Student: The target is a putative quinol monooxygenase from Sessilibacter corallicola: MSFVVISHVKYPAELAEKIQQAGQDLVPVIRAQPGIISFNFHKGNDENCTMMYWECESDQAYAACFQAPEWLSIMEANKALFASEGVEFAQSTYTKLA

The starting antibody Fv, numbered sequentially along each chain, is: VH: EVQLQQSGAELVKPGASVKLSCKASGYTFTDYSMHWVKQRPGRGLEWIGRIKIEKGIIKYNLKFKSKATLTVDKPSSTAYMQLSSLTSEDSAVYYCARFDDTETYAFDYWGQGTTLTVSS VL: QAVVTQESALTTSPGETVTLTCRSSTGVVNEVHFPNWVQEKPRHLFTGLIGGNGKPIPGVPARFSGSLIGNKAALTITGAQTEDEAIYFCALRYNSQYVFGGGTKLTVL

The predicted pose of the binder on its target:
Amino acid sequence: MSFVVISHVKYPAELAEKIQQAGQDLVPVIRAQPGIISFNFHKGNDENCTMMYWECESDQAYAACFQAPEWLSIMEANKALFASEGVEFAQSTYTKLA
Amino acid sequence: EVQLQQSGAELVKPGASVKLSCKASGYTFTDYSMHWVKQRPGRGLEWIGRIKIEKGIIKYNLKFKSKATLTVDKPSSTAYMQLSSLTSEDSAVYYCARFDDTETYAFDYWGQGTTLTVSS
Amino acid sequence: QAVVTQESALTTSPGETVTLTCRSSTGVVNEVHFPNWVQEKPRHLFTGLIGGNGKPIPGVPARFSGSLIGNKAALTITGAQTEDEAIYFCALRYNSQYVFGGGTKLTVL
Repeated sequence: MSFVVISHVKYPAELAEKIQQAGQDLVPVIRAQPGIISFNFHKGNDENCTMMYWECESDQAYAACFQAPEWLSIMEANKALFASEGVEFAQSTYTKLA
Repeated sequence: EVQLQQSGAELVKPGASVKLSCKASGYTFTDYSMHWVKQRPGRGLEWIGRIKIEKGIIKYNLKFKSKATLTVDKPSSTAYMQLSSLTSEDSAVYYCARFDDTETYAFDYWGQGTTLTVSS
Repeated sequence: QAVVTQESALTTSPGETVTLTCRSSTGVVNEVHFPNWVQEKPRHLFTGLIGGNGKPIPGVPARFSGSLIGNKAALTITGAQTEDEAIYFCALRYNSQYVFGGGTKLTVL
């Protein structure tokens, strides 16, 4: 059964472009990782947020993404952005039933 | 040399309020955040809240939002935490900790703690 | 609210390498959680070790390093010394707040 993660980033309107660009930069990096079945990046319609949908072969495949050199590079480049006031991260995990 | 000197031990009765202080020295007080942490024996550490000193931006742990009030006095480089409506559950050691919001993103320096005892 | 879990106790010997871990109930720990490591020595002596940038705080002995291993944050002490006997807390950032783990008692003998 697939391991699913849904993650969100909320942000102040003035940071929207930078947050969305950071997420966009991650798309090809994540999709290239072993064990990632699908990855989709979404912008909220009614609030300042983004959502990431991950479908992975396992939780180990999900965790391995965070060791990838390109992931680490993008995270380092955006550390101050992610620490900014009003930027908030949340995630939930699921087992795909259908 | 960075130092955070906290106020002395407090013994108070249930229902009272107490105001704990944390005097900073050895650095530019307004360049950092001040965080407050509760420690009870065998219960680890609980984050209470923080104040970003320069602009006075405060965030509370929801558990403590009606219990704790964070303030600062910039001229004296002193942070305060007031605890209200005290109960025995508030008996603990309370720490202030400096947080670097720009470079290390770390709780780098801690006060010595203030012991609060709430007893009837 | 996230629950942050650490080993309750670990035992090592002088000169050995030991790794302490920090797990989150919300899932994998990564850079957006700004993992912090703090040391408590007897009589409530707290000292920061590793900041959310993943690096030792200036002045911290070189034997301390922070990393991400699997789905956890990790503190590694390379060549443990007897003075490293202490309680080690991790803290993770969620919604601009910090959640501390229960602490790991490290015994060095």

Tutor: All structures and binding effects here are computed predictions, not experimental findings.

Student: Is light-chain S96Q predicted to be enhancing, neutral or detrimental?

Tutor: Enhancing. In CDR-L3, Ser96 only grazes the target's Val87, whereas Gln96 hydrogen-bonds to the backbone of Ser84 and Val87. The longer amide probably reaches loop atoms that serine cannot. Light-chain Val28 and Asn71 also gain contacts, and S96Q enters the working design.

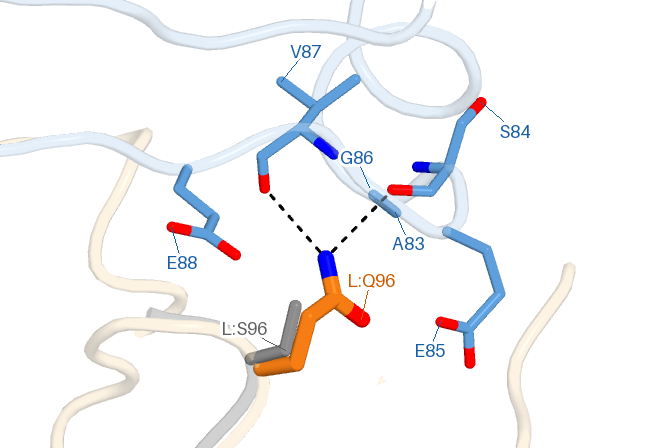
Light-chain S96Q beside target Ser84 and Val87, with the old side chain gray, the new one orange and the target blue. Dashes in these pictures mark polar contacts in a single prediction; a bond that most other predictions lack is treated as absent in the text.

Student: Would heavy-chain Y105M be preferred over the working design?

Tutor: No, the working design is predicted to bind far better. Tyr105 in CDR-H3 lies against the target's helical Lys79 and Ala83. Methionine keeps both and adds Ala80, and heavy-chain Glu103 gains a salt bridge to Lys79. However, light-chain Glu31 and Gly52 lose their backbone hydrogen bonds to that lysine. A flat ring may seat this helix better than a flexible chain.

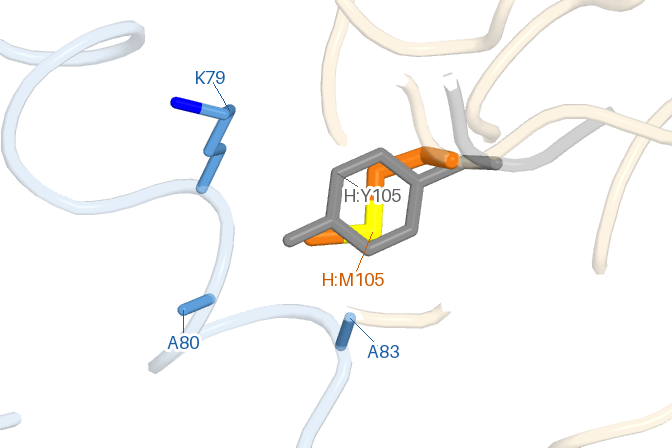
Heavy-chain Y105M with target Lys79, Ala80 and Ala83.

Student: What happens to predicted affinity with heavy-chain R50K+K52G?

Tutor: It falls sharply, so both are discarded. Arg50 and Lys52 in CDR-H2 each form a salt bridge with the target's Glu85. Lys50 preserves one, but Gly52 makes no lasting contact. Losing a positive partner for Glu85 is a plausible cause, though this design cannot separate the two substitutions.

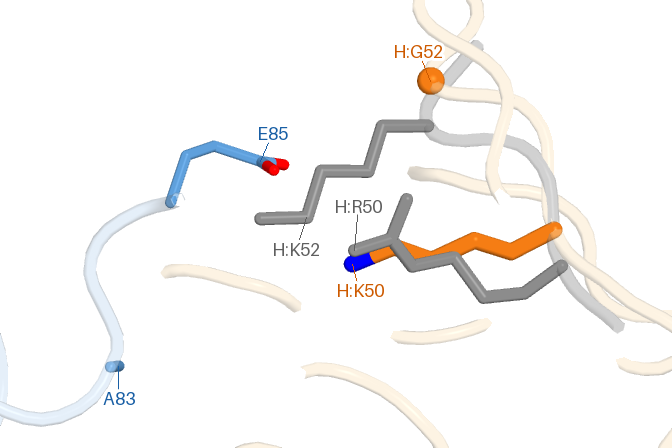
Heavy-chain R50K+K52G with target Ala83 and Glu85.

Student: Consider light-chain N95H. Does it raise, lower or preserve modelled binding?

Tutor: It preserves it. Asn95 in CDR-L3 rests against the target's Glu88, and histidine hydrogen-bonds to it instead. That bond may simply replace one with water, bringing little net gain. The working design keeps asparagine.

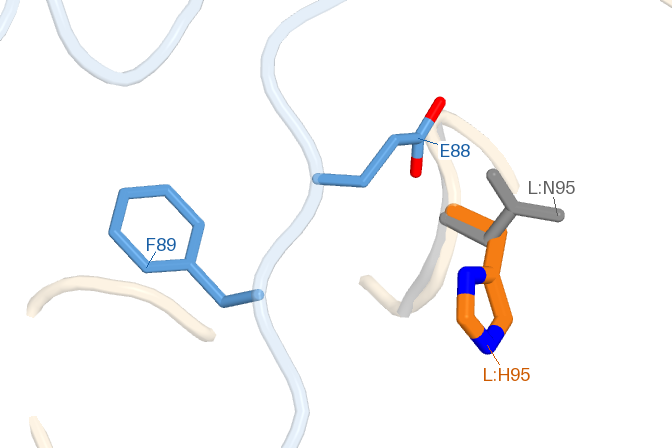
Light-chain N95H with target Glu88 and Phe89.

Student: Suppose light-chain G52R were present. Would the antibody become a poorer binder?

Tutor: Yes, a poorer one in the prediction, so glycine stays. Gly52 in CDR-L2 uses its backbone to hydrogen-bond with the target's Lys79. Arginine trades that for a salt bridge with Glu76, while light-chain Glu31 loses its hydrogen bond to the target's Trp71. The bulky side chain probably disturbs a close fit that matters more than the new charge pair.

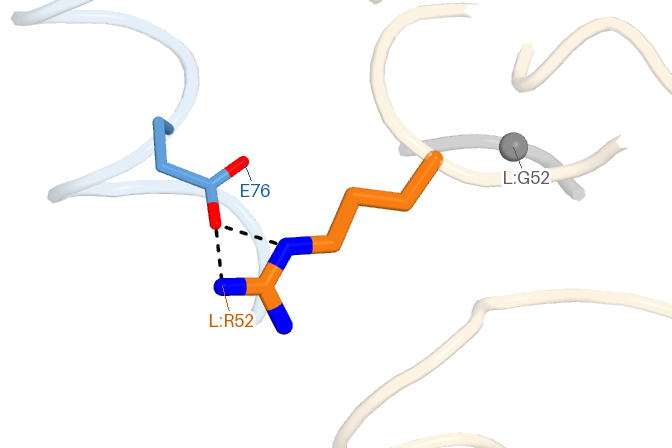
Light-chain G52R with target Glu76, the old binder laid onto the new pose.

Student: Does light-chain V29S+N95H weaken or strengthen predicted binding?

Tutor: It weakens it greatly, and neither is kept. The complex has no reliable modelled arrangement, so new contacts cannot be read. Since N95H alone is neutral, suspicion falls on V29S. Val29 in CDR-L1 hardly meets the target's Phe66, so its hydrophobic side chain may instead support the loop's shape.

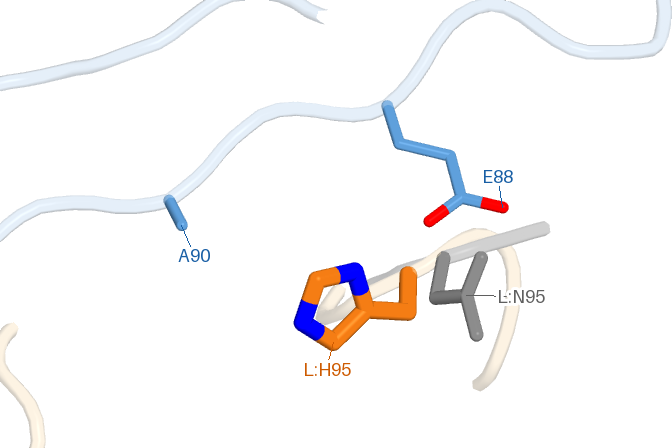
The light-chain N95H substitution of this pair, with target Glu88 and Ala90.

Student: How would you classify the predicted effect of heavy-chain Y105W + light-chain V28P?

Tutor: Enhancing, and both join the working design. Trp105 remains aromatic and covers the target's Ala80 as well as Lys79 and Ala83. In CDR-L1, Val28 touches the target's Tyr62, Phe66 and Gln91. Pro28 keeps Tyr62, exchanges Phe66 for Thr93 and makes a backbone hydrogen bond to Gln91, perhaps by stiffening the loop. Light-chain Lys55 also gains a salt bridge to the target's Glu76. This design alone cannot apportion the credit.

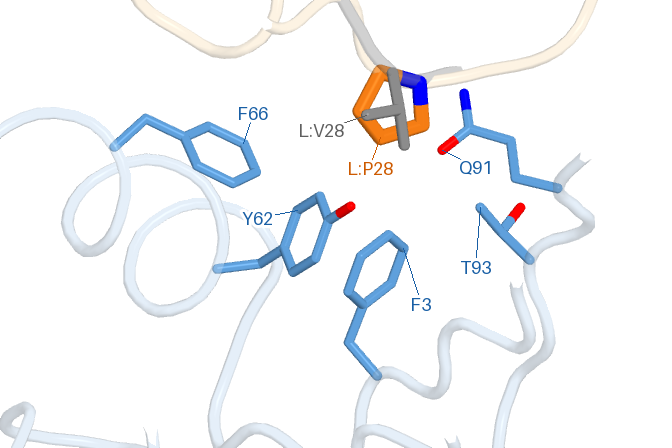
The light-chain V28P substitution of this pair, with target Tyr62, Phe66, Gln91 and Thr93.

Student: Would heavy-chain K52Y be favored for engaging the target?

Tutor: No, the working design is expected to bind much better. Tyrosine gives up the salt bridge and only brushes the target's Ala83 and Glu85, and heavy-chain Ile57 loses its contact with Glu85 too. Together with the earlier glycine, this suggests that position 52 needs its positive charge.

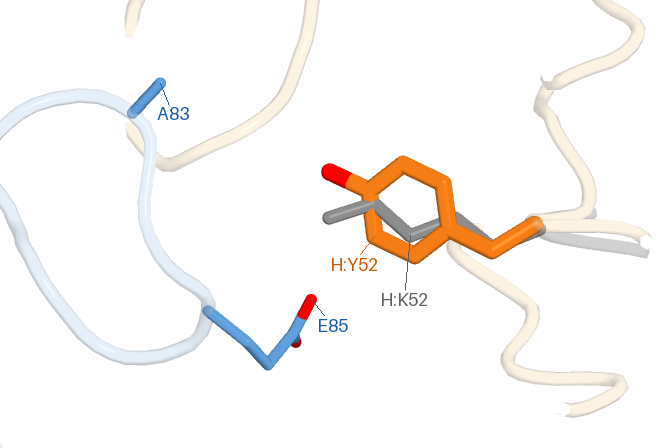
Heavy-chain K52Y with target Ala83 and Glu85.

Student: What happens to computed affinity when light-chain R93Y is introduced?

Tutor: It falls, so arginine stays. Arg93 in CDR-L3 leans on the target's Ala83 and hydrogen-bonds to its backbone. Tyrosine scarcely reaches that residue, and heavy-chain Trp105 loses contact with it as well. Arginine's long hydrogen-bond donor seems well suited to the exposed backbone at this helix end.

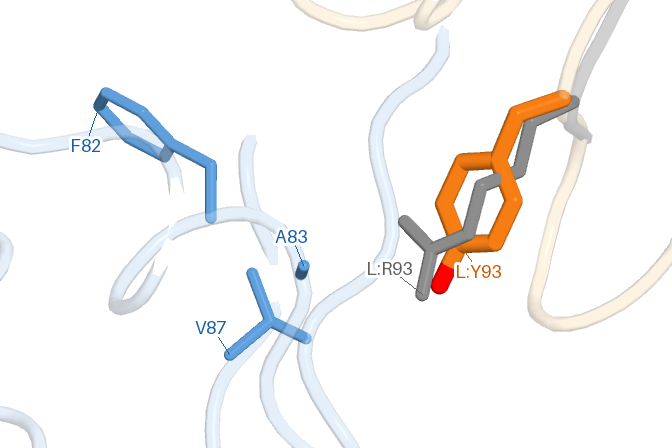
Light-chain R93Y with target Phe82, Ala83 and Val87.

Student: Does light-chain G27P raise, lower or preserve predicted binding?

Tutor: It lowers it greatly and is dropped. Gly27 in CDR-L1 makes only faint contact with the target's Gln91. Proline settles against Gln91 and Thr93, but neighboring light-chain Pro28 loses both its hydrogen bond to Gln91 and its contact with Thr93. The loop may need glycine's flexibility to position that neighbor.

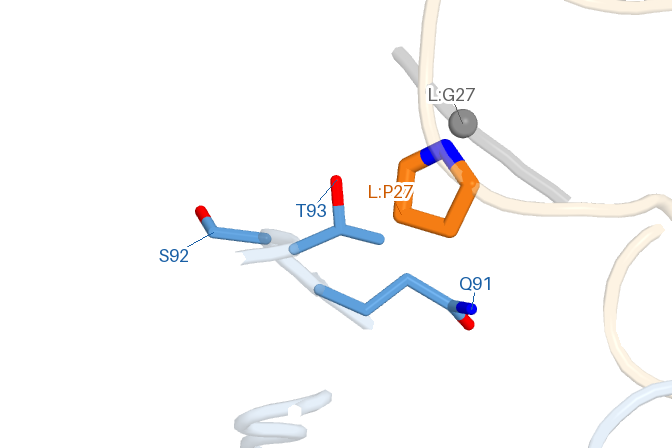
Light-chain G27P with target Gln91, Ser92 and Thr93.

Student: With light-chain F34L, would the antibody bind more poorly?

Tutor: Yes, it is predicted to be a far poorer binder, so phenylalanine stays. Phe34 in CDR-L1 nestles against the target's Lys79, Phe82 and Ala83. With leucine, no dependable placement of the complex emerges. Hydrophobicity alone appears insufficient, and the broad ring may be needed to fill this space.

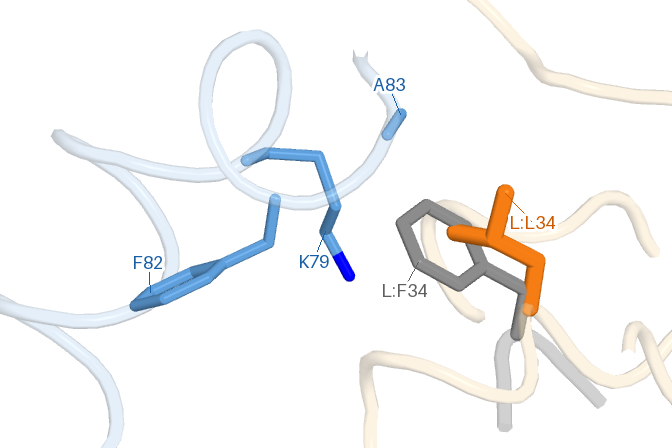
Light-chain F34L with target Lys79, Phe82 and Ala83.

Student: Does light-chain V32F weaken or strengthen modelled binding?

Tutor: It strengthens it and is carried forward. Val32 in CDR-L1 contacts only the target's Phe89. Phe32 also reaches Val9, Met75 and Phe82, and light-chain His33 now meets Phe89. The larger ring apparently fills a hydrophobic pocket between helix and strands that valine leaves partly empty.

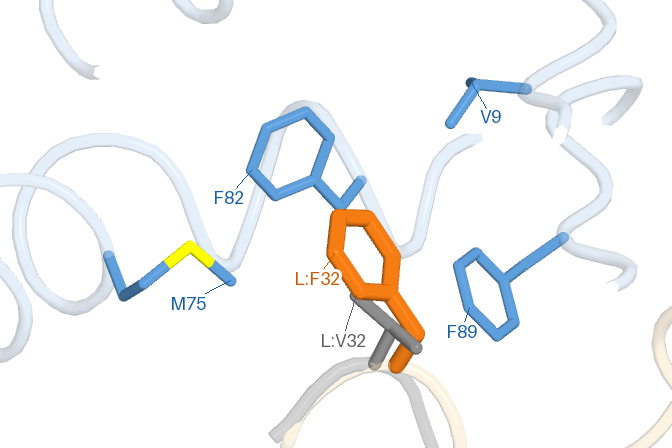
Light-chain V32F with target Val9, Met75, Phe82 and Phe89.

Student: Is heavy-chain W105Y expected to be enhancing, neutral or detrimental?

Tutor: Neutral, so the working design retains tryptophan. Tyrosine still covers the target's Lys79 and Ala83, though not Ala80. Light-chain Gly52 loses its bond to Lys79, and light-chain Arg93 its packing against Ala83, without evident cost. Either ring seems to serve, which suggests that V28P supplies most of the earlier pair's gain.

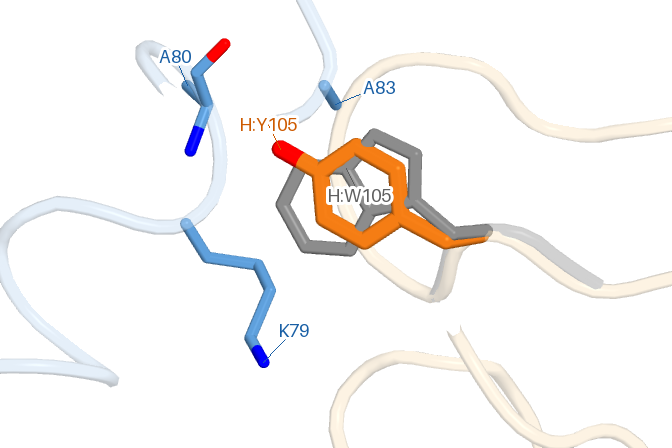
Heavy-chain W105Y with target Lys79, Ala80 and Ala83.

Student: Would heavy-chain I57L be preferred over the working design?

Tutor: No, neither is predicted to bind better, and isoleucine stays. At this CDR-H2 position both residues lie against the target's Glu85, consistent with their similar size and hydrophobicity.

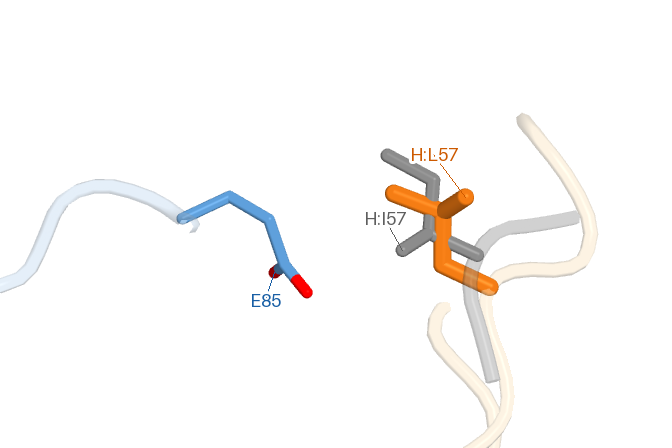
Heavy-chain I57L with target Glu85.

Student: What happens to predicted affinity with heavy-chain I57Y + light-chain P28R?

Tutor: It drops steeply, and neither is adopted. Tyr57 makes only glancing contact with the target's Glu85. Arg28 keeps the target's Tyr62 but lacks proline's Thr93 contact and backbone bond to Gln91. Two separate patches loosen at once, so either substitution could be responsible.

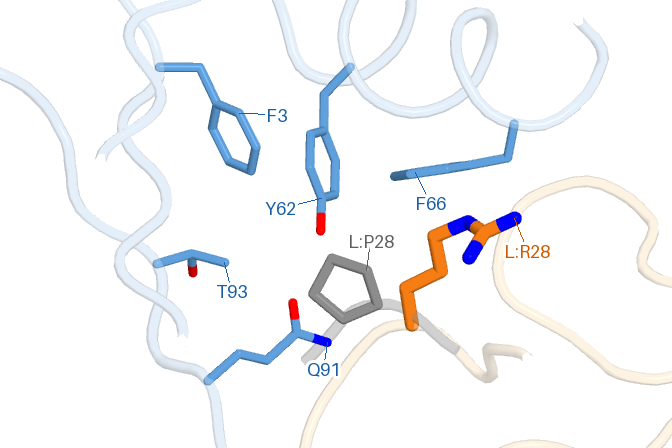
The light-chain P28R substitution of this pair, with target Tyr62, Gln91 and Thr93.

Student: Which design is best overall?

Tutor: The one carrying heavy-chain Y105W and light-chain V28P+V32F+S96Q. It is predicted to bind far better than the start, with a confidently modelled interface.

Its sequence is: VH: EVQLQQSGAELVKPGASVKLSCKASGYTFTDYSMHWVKQRPGRGLEWIGRIKIEKGIIKYNLKFKSKATLTVDKPSSTAYMQLSSLTSEDSAVYYCARFDDTETWAFDYWGQGTTLTVSS VL: QAVVTQESALTTSPGETVTLTCRSSTGPVNEFHFPNWVQEKPRHLFTGLIGGNGKPIPGVPARFSGSLIGNKAALTITGAQTEDEAIYFCALRYNQQYVFGGGTKLTVL

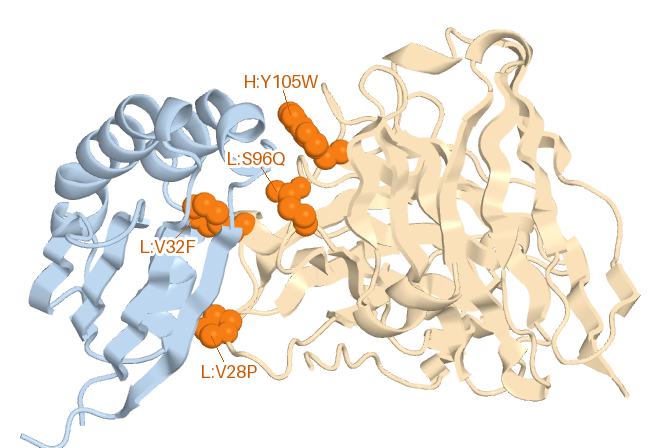
The whole final complex, with the target pale blue, the binder pale orange and side chains that differ from the start as orange spheres.

Student: What does this target want from a binder?

Tutor: The predictions favor aromatic rings on its hydrophobic surface: light-chain Phe32 among the target's Val9, Met75, Phe82 and Phe89, with light-chain Phe34 and heavy-chain tryptophan or tyrosine at 105 along Lys79 and Ala83. They favor positive partners for the target's Glu85, heavy-chain Arg50 and Lys52, with isoleucine or leucine at 57. Long hydrogen-bond donors, light-chain Arg93 and Gln96, suit the target's backbone from Ala83 to Val87, and light-chain Pro28 suits the strand at Gln91. Light-chain position 95 accepts asparagine or histidine.

They disfavor swapping the rings at light-chain 34 or heavy-chain 105 for aliphatic chains, removing the charge at heavy-chain 52, replacing light-chain Gly27 with proline or Gly52 with arginine, and probably making light-chain Val29 polar. New contacts tend not to pay when they displace existing backbone hydrogen bonds.